How does a small protein hold a surface that is greasy in one place and acidic almost everywhere else? Burying apolar side chains pays, but a misplaced negative charge meets repulsion, and a polar group buried without a partner costs energy. That is the problem posed by this site on an ABM domain-containing protein from Halobacteria. The binder is a 90-residue minibinder. No laboratory measurement supports anything below: the structures and the binding outcomes alike are computed predictions.

Target sequence: MIVIHSEVPISDESKPEASKILKDMALKSREEPGVIDYRVTFDIETPVTARIIEQYDDWDAVKSHESSSHLESFQQAIEPHMSAEPTLYQYEVTEKIEAEGP

Starting binder sequence: GELDEMNIVAPADKSKLPEDYSELEKIVKERVKELLKEKGFNSKYEVDVEVLEVKEDYVRIRVTFDKRLRSQSKAFPLILNRIAVNAMPQ

In silico complex, binder last:
Amino acid sequence: MIVIHSEVPISDESKPEASKILKDMALKSREEPGVIDYRVTFDIETPVTARIIEQYDDWDAVKSHESSSHLESFQQAIEPHMSAEPTLYQYEVTEKIEAEGP
Amino acid sequence: GELDEMNIVAPADKSKLPEDYSELEKIVKERVKELLKEKGFNSKYEVDVEVLEVKEDYVRIRVTFDKRLRSQSKAFPLILNRIAVNAMPQ
């Protein structure tokens, strides 16, 4: 399983428009074969940062995502709303465990 | 110029890659340069590719590039990562 975590700084004034773009990207990405989940949140603190958490079956699923037309469209649409350069982290995960809540 | 670098993990099927790192580096470098040009980045700026590791299902590469490429877009790290993934032989 592969997890990707992106930090995408967003200008404060762009948050409503960026939210629409990010929601559309997440909906389309969750339809891809091999995408386990694709979620977007915003930090509750300033400056505004979108956090994208992506879960894939394997590296082939990552490759298919990186080749998708909706990722291309997303990258073009989101760039004007970014306040700084994004950061991306990738994790090879041996096991995902859902722990029992209190 | 001043150079910058990014280490990238690019999904790939090892059985479809040349065994020679130098041959793979040349293929990926030329494809990365082509894809950057298609996206409107300045093709006169230096780009180089070094293969760091080849695994069964991914290749780890270092892309070294003129810092001025990075200043052309705030999204450059995401763009370069996507380009490198799409530059791998299929």

On the target, helices supply W59, D60, K63 and the acids E66, E72 and E79. Strand residues S6, V8 and L88 lie beside loop residues M82 and P86, with E85 close by. In the starting model, the binder's first strand lays V9 and P11 against W59, joined by Y58 from strand 3. R70 pairs with E85, K39 and R82 pair with E72, and helix 3 brings L78 to P86 and L88. Each mutant below is compared with the parent sequence, meaning the best design so far.

Does the L78F, V85S mutant outperform the parent sequence at binding?
Result: Yes, it is predicted to outperform, and it becomes the new parent sequence. Both changes are in helix 3. L78 touches only the target's P86 and L88; F78 also reaches S6, V8, Q75 and M82, and its backbone hydrogen-bonds to Q75. At 85, valine's packing on K63 and E66 gives way to a serine hydrogen bond with E66. The larger aromatic ring probably fills the apolar pocket better, though the two changes are not separated.

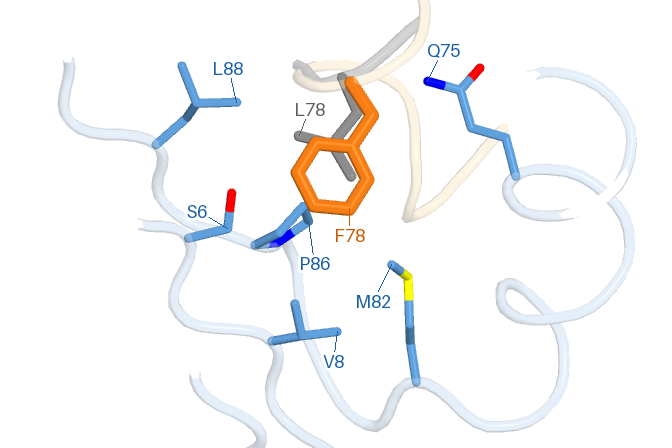
L78F in close-up, old side chain gray and new one orange, with the target's S6, V8, Q75, M82, P86 and L88 in blue. These views use one predicted model apiece and draw its polar contacts as dashes; some don't hold up in repeat predictions, and the text doesn't count them.

What does the triple change R70A, P77A, F78Y do to the binder's affinity for the target?
Result: It lowers it, by a large predicted margin, so the parent sequence stays. R70 had a salt bridge with the target's E85, P77 packed near it, and F78 filled the apolar pocket. The mutant's model is too uncertain to read new contacts from. Losing the positive charge opposite E85 is a plausible contributor, but the three changes came together.

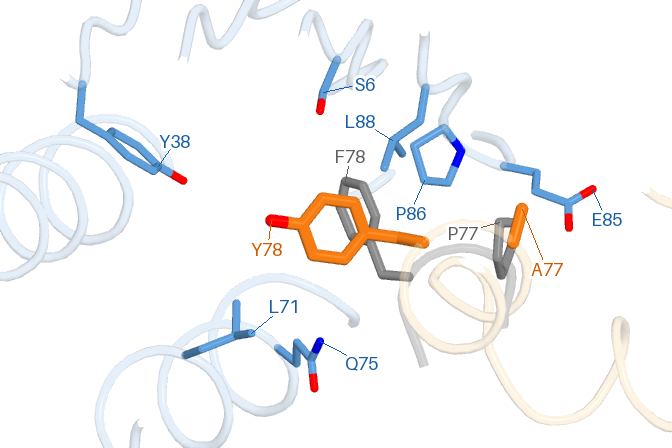
F78Y and P77A in close-up, with target residues including Q75, E85, P86 and L88.

If the binder carried P11D and F78Q, would its binding to the target get stronger?
Result: No, it is predicted to weaken greatly instead, and the parent sequence is kept. P11, in strand 1, packs on the target's W59, V62 and K63; F78 sits among S6, V8, M82, P86 and L88. Again no reliable bound arrangement emerges. Both changes put polar groups where apolar ones were buried, which likely hurts, but neither can be blamed alone.

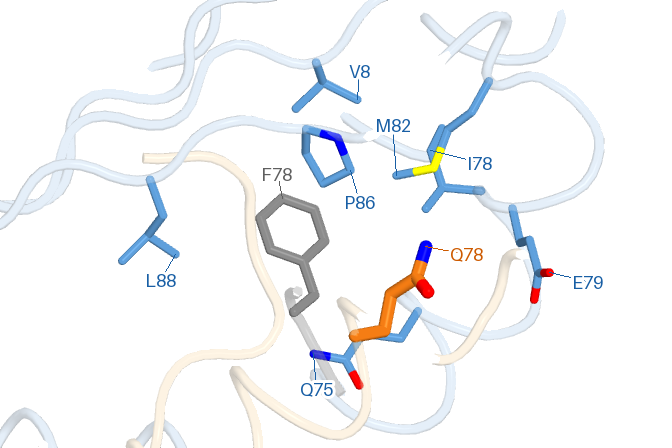
F78Q laid onto the earlier design's pose, near the target's V8, Q75, M82, P86 and L88.

Might the D57K mutant be expected to bind the target more poorly?
Result: No; it should bind better, according to the prediction, and it becomes the parent sequence. D57 sits in a loop against the target's W59, with its negative charge close to E92. K57 still packs on W59, and now on D60 too, forming a salt bridge with D60. Replacing a repulsion with an attraction is the likely reason. It seems to outweigh the loss of R82's salt bridge with E72 and S73's hydrogen bond to E79; N81 gains one to E66.

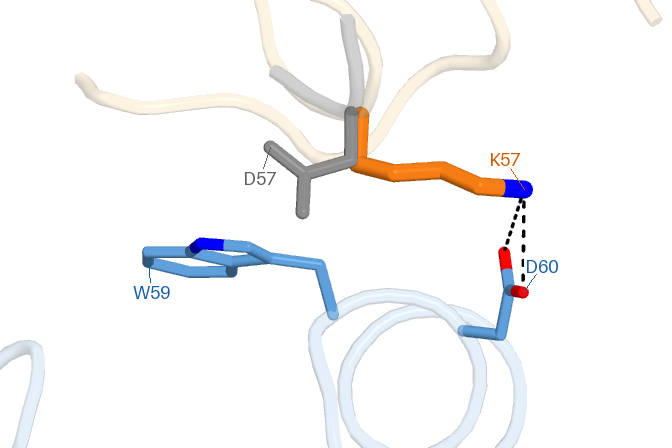
D57K in close-up, beside the target's W59 and D60.

Characterise the binding outcome of P11Y, K57M, Y58H.
Result: Strongly impaired binding is predicted, and the parent sequence stands. All three positions face the target's W59 region. Y11 keeps W59 and K63, loses V62, and gains packing and a hydrogen bond with D60. M57 gives up the salt bridge with D60 and nearly all its contact. H58 still packs on W59 and hydrogen-bonds to it. The lost charge pair may contribute, but the shares of the three changes are unknown.

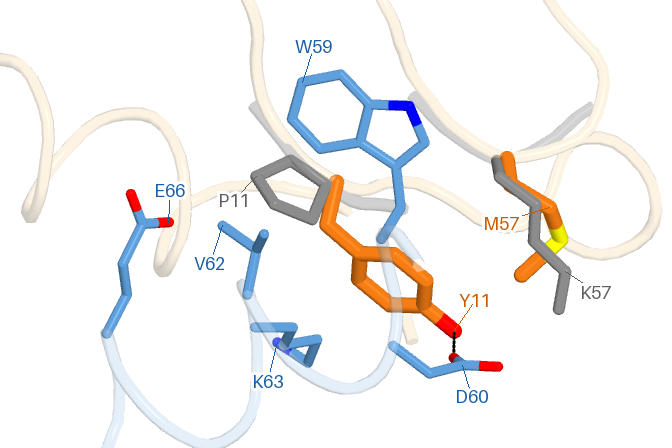
P11Y and K57M in close-up, around the target's W59, D60, V62, K63 and E66.

Does the combination F78W, N81R, S85N improve binding, or is it a liability?
Result: It's a predicted liability, and the parent sequence is retained. These are all helix 3 positions. W78 keeps the target's V8, Q75 and P86 and adds F74, but loses S6, M82, L88 and the backbone hydrogen bond to Q75. R81 turns a hydrogen bond with E66 into a salt bridge, while N85 loses its hydrogen bond to E66. Tryptophan may simply be too large for the pocket, though the other changes cloud the point.

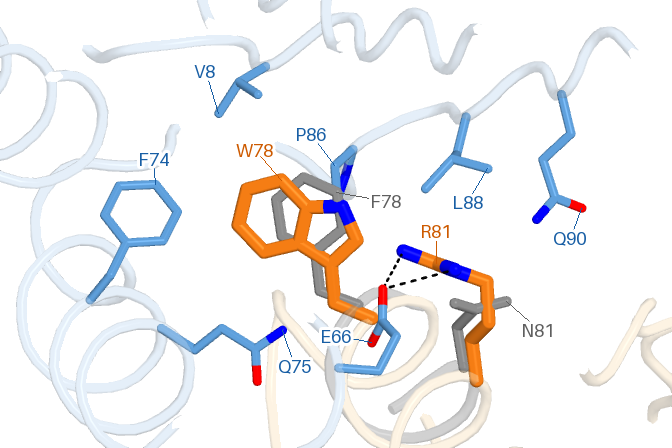
F78W and N81R in close-up, with target residues including V8, E66, F74, Q75, P86 and L88.

Does the K74W, N81H mutant outperform the parent sequence?
Result: No, it is predicted to underperform badly, and the parent sequence remains. K74, in a loop, hydrogen-bonds to the backbone of the target's M82, while its own backbone bonds to E79. W74 loses both bonds, although it packs more widely, over M82, S83, A84 and E85. H81 swaps a hydrogen bond with E66 for packing on L88. The extra packing apparently does not repay the lost polar contacts, taking both changes together.

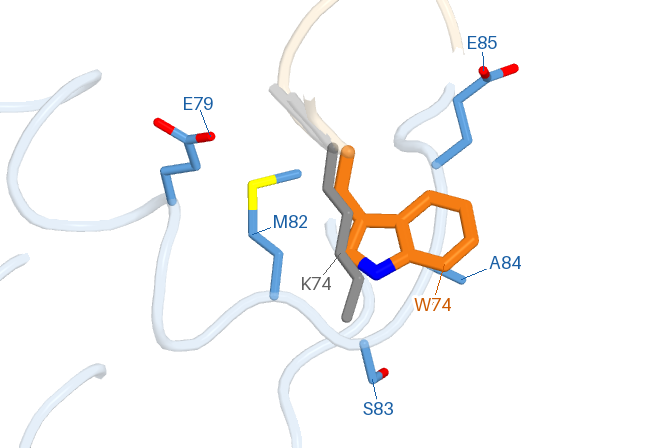
K74W in close-up, near the target's E79, M82, S83, A84 and E85.

What do V9L, F78L and S85N together do to the binder's affinity?
Result: They lower it, the prediction says, so the parent sequence carries on. In strand 1, L9 keeps W59 and adds the target's Q90, including a backbone hydrogen bond. L78 keeps its backbone bond to Q75 and its packing on P86 and L88, but loses S6, V8 and M82. N85 no longer hydrogen-bonds to E66. The shrunken apolar contact at 78 is a likely contributor, not a proven one.

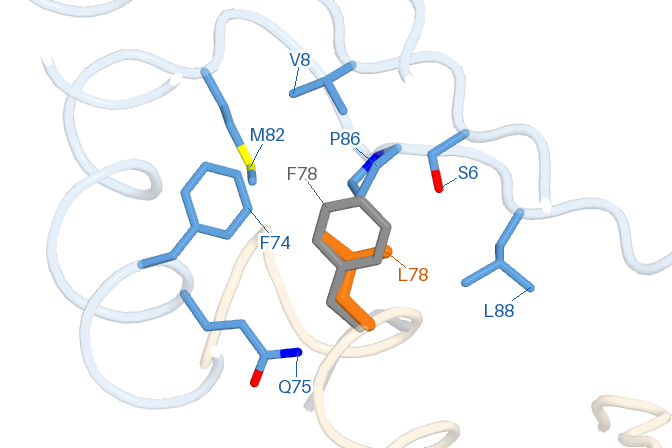
F78L in close-up, around the target's S6, V8, Q75, M82, P86 and L88.

If the binder carried E19K, K39Q and S71Q, would its binding to the target get stronger?
Result: Yes, it is predicted to get stronger, and this mutant becomes the parent sequence. K39, in helix 1, has a salt bridge with the target's E72; Q39 has a hydrogen bond there instead. Positions 19, in a loop, and 71, in helix 2, have no steady target contact before or after. The contacts do not explain the gain, and no single change can claim it.

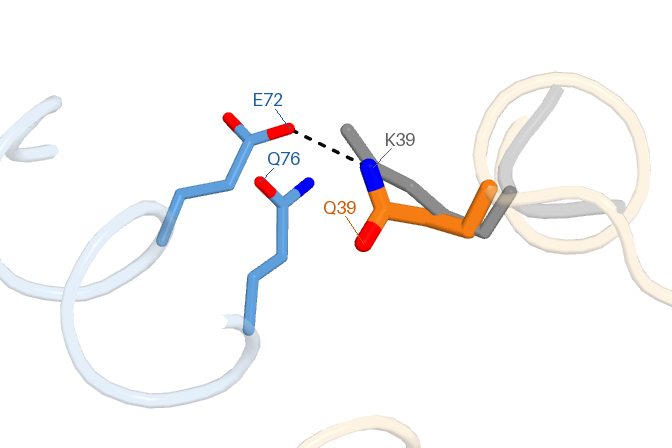
K39Q in close-up, beside the target's E72 and Q76.

Might the R70I, A75K, F78L mutant be expected to bind the target more poorly?
Result: Yes, much poorer binding is predicted, and the parent sequence is unchanged. R70 pairs with the target's E85, A75 packs on E79 from a loop, and F78 occupies the apolar pocket. The model gives no dependable placement for the replacements. Isoleucine cannot pair with E85's charge, which may matter here, but the changes at 75 and 78 are tangled up with it.

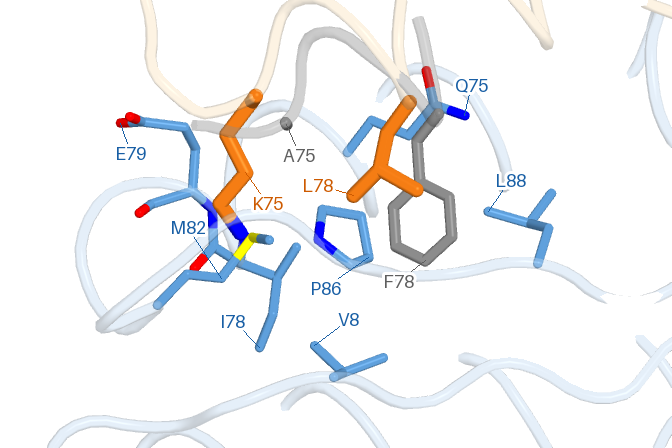
F78L and A75K laid onto the earlier design's pose, near target residues including V8, Q75, E79, M82, P86 and L88.

Characterise the binding outcome of N86D.
Result: Impaired binding is predicted, and the parent sequence holds. N86, near the end of helix 3, hydrogen-bonds to the backbone of the target's E66 and packs on S67. D86 loses that bond and keeps only slight contact with either residue. N81's hydrogen bond to E66 goes too. This change stands alone, so the drop belongs to it; a new negative charge beside acidic E66 is the probable cause.

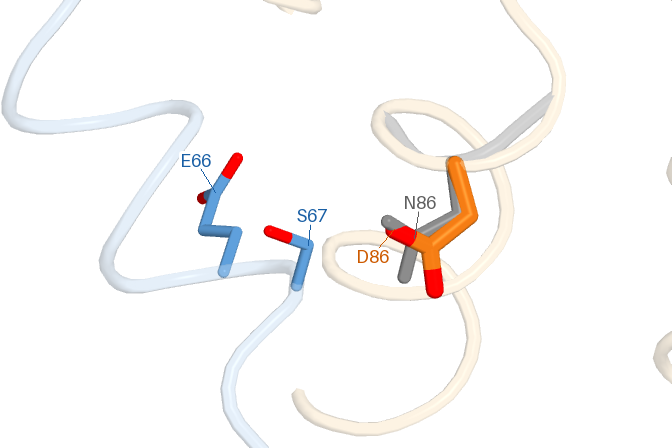
N86D in close-up, beside the target's E66 and S67.

Does the set K57H, R70H, R82E improve binding, or is it a liability?
Result: It's a serious liability by prediction, and the parent sequence survives. H57 still packs on the target's W59 but loses the salt bridge with D60. H70 keeps contact with E85 through a hydrogen bond rather than a salt bridge. E82, in helix 3, keeps L71 and a hydrogen bond to Q75, but places its negative charge near E72. Weakened attraction to an acidic surface probably explains much of the fall, without showing which change costs most.

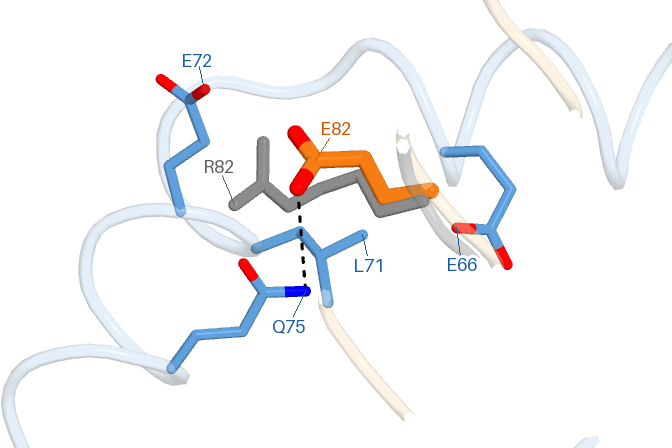
R82E in close-up, around the target's E66, L71, E72 and Q75.

Does the F78Y, I79R mutant outperform the parent sequence?
Result: No, it is predicted to fall far short, and the parent sequence stays. Y78 keeps the target's S6, V8, P86 and L88 and the backbone bond to Q75, losing only its packing on Q75. R79, also in helix 3, gains a salt bridge with E79. Elsewhere, Q39 and N81 lose their hydrogen bonds to E72 and E66. Tyrosine's added hydroxyl may be unwelcome in an apolar pocket, but the contacts do not account for so large a drop.

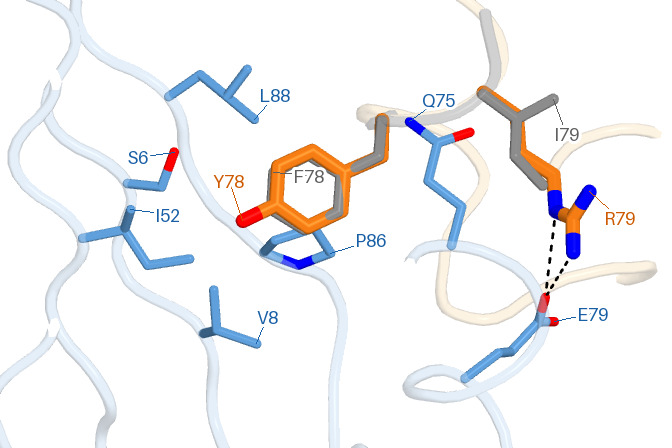
F78Y and I79R in close-up, with target residues including S6, V8, Q75, E79, P86 and L88.

What does K74R do to the binder's affinity for the target?
Result: Nothing meaningful; predicted affinity holds steady, and the parent sequence is kept. R74 retains the backbone hydrogen bond to the target's E79 and the packing on M82 and S83. It loses A84 but gains a side-chain hydrogen bond to the backbone of M82. Both residues are long and positively charged, so the similar result is unsurprising.

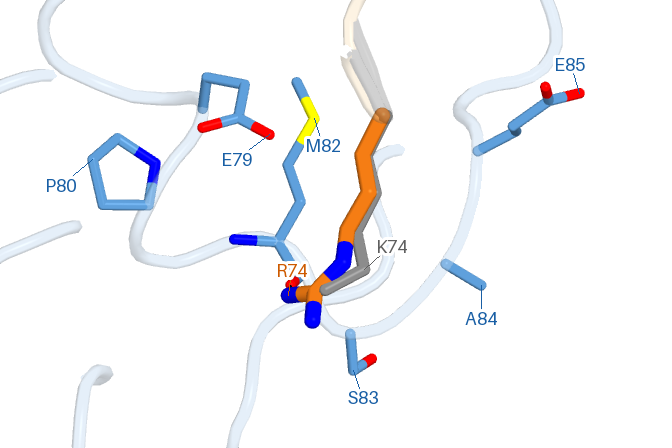
K74R in close-up, near target residues including E79, M82, S83, A84 and E85.

If the binder carried V9I, F78L and M88E, would its binding get stronger?
Result: No, it is predicted to weaken instead, leaving the parent sequence in place. I9 still packs on the target's W59. L78 keeps Q75 and P86 but loses S6, V8 and L88. In the closing loop, E88 gains a salt bridge with K63, while N81 and S85 lose hydrogen bonds to E66 and Q90 loses K63. The smaller side chain at 78 probably leaves the pocket less well filled, though three changes share the outcome.

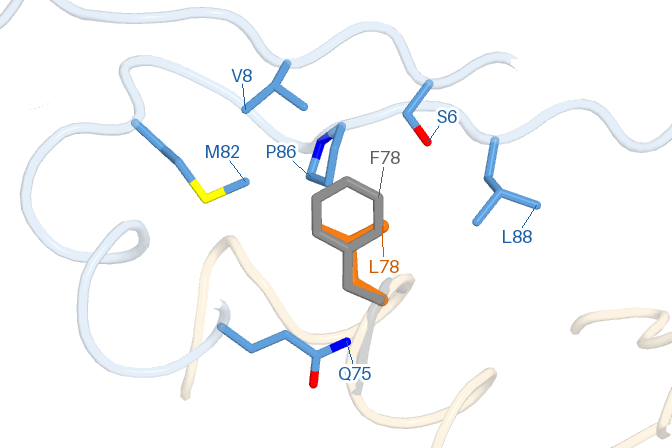
F78L in close-up, around the target's S6, V8, Q75, M82, P86 and L88.

Might the V9L, P11W mutant be expected to bind the target more poorly?
Result: Yes, far poorer binding is predicted, and the parent sequence remains. L9 still packs on the target's W59. W11 keeps W59 and K63, loses V62, and gains D60, with hydrogen bonds to D60 and to the backbone of W59. On paper this is a richer set of contacts, so they do not explain the fall. Tryptophan's bulk in place of compact proline is one possibility.

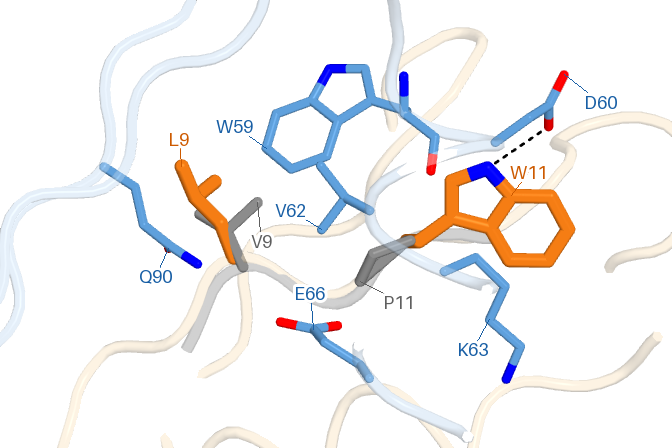
P11W and V9L in close-up, with target residues including W59, D60, V62, K63 and Q90.

Characterise the binding outcome of M88D.
Result: Essentially unchanged binding is predicted, and the parent sequence is not replaced. M88 makes only slight contact with the target's K63; D88 forms a salt bridge with it. P11's backbone also gains a hydrogen bond to K63, but N81 and S85 lose theirs to E66, and Q90 loses its packing on K63. The new charge pair may be offset by those losses.

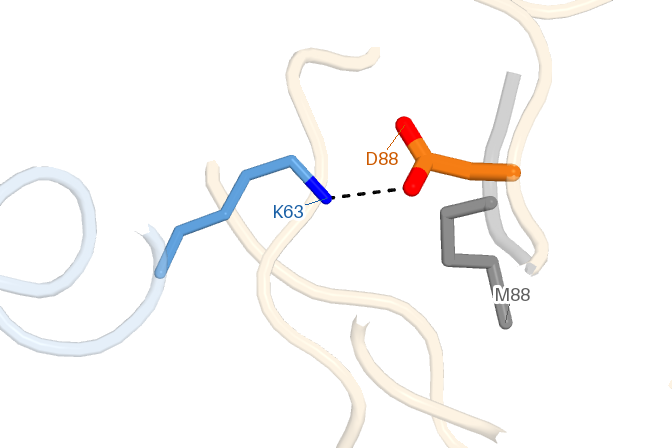
M88D in close-up, beside the target's K63.

The overall best is therefore the mutant carrying E19K, K39Q and S71Q on top of L78F, V85S and D57K. It is predicted to bind far better than the starting design.

Final binder sequence: GELDEMNIVAPADKSKLPKDYSELEKIVKERVKELLKEQGFNSKYEVDVEVLEVKEKYVRIRVTFDKRLRQQSKAFPFILNRIASNAMPQ

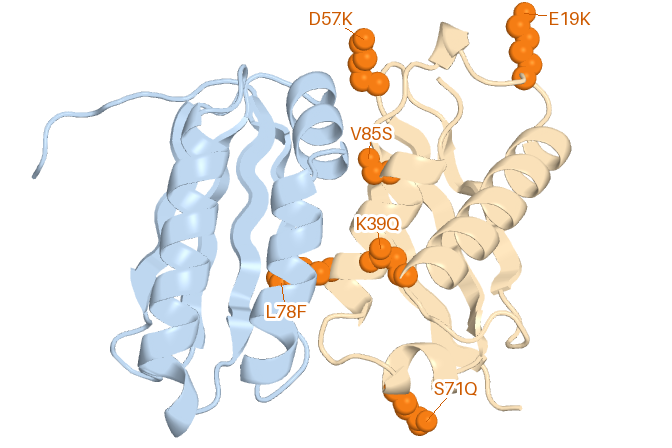
The whole final complex, target pale blue and binder pale orange, with the side chains that differ from the start shown as orange spheres.

What does this target want from a binder? The predictions favor phenylalanine at binder position 78, set among the target's S6, V8, P86 and L88. Every mutant that replaced it, with leucine, tyrosine, tryptophan or glutamine, fared worse, although always alongside other changes. Near W59, they favor keeping V9, P11 and Y58. Tyrosine, tryptophan and aspartate at 11 all came with large losses, again never alone.

Against the acids, positive charge is the safer choice. Lysine at 57, opposite D60, has the clearest support, since D57K was tried by itself. Arginine at 70 facing E85 and at 82 near E72 also looks worth keeping, but only combined changes tested those positions. At 74, lysine and arginine serve equally well, whereas tryptophan came with a large loss. Charge is not a universal answer, however: K39Q belonged to a mutant that improved.

Asparagine at 86 deserves protection, because aspartate alone weakened predicted binding beside E66. Position 88 is more forgiving: aspartate there can pair with K63 at no net gain. Above all, avoid placing new negative charge near the target's acids, avoid polar side chains in the apolar pocket, and do not assume that more contacts mean stronger predicted binding.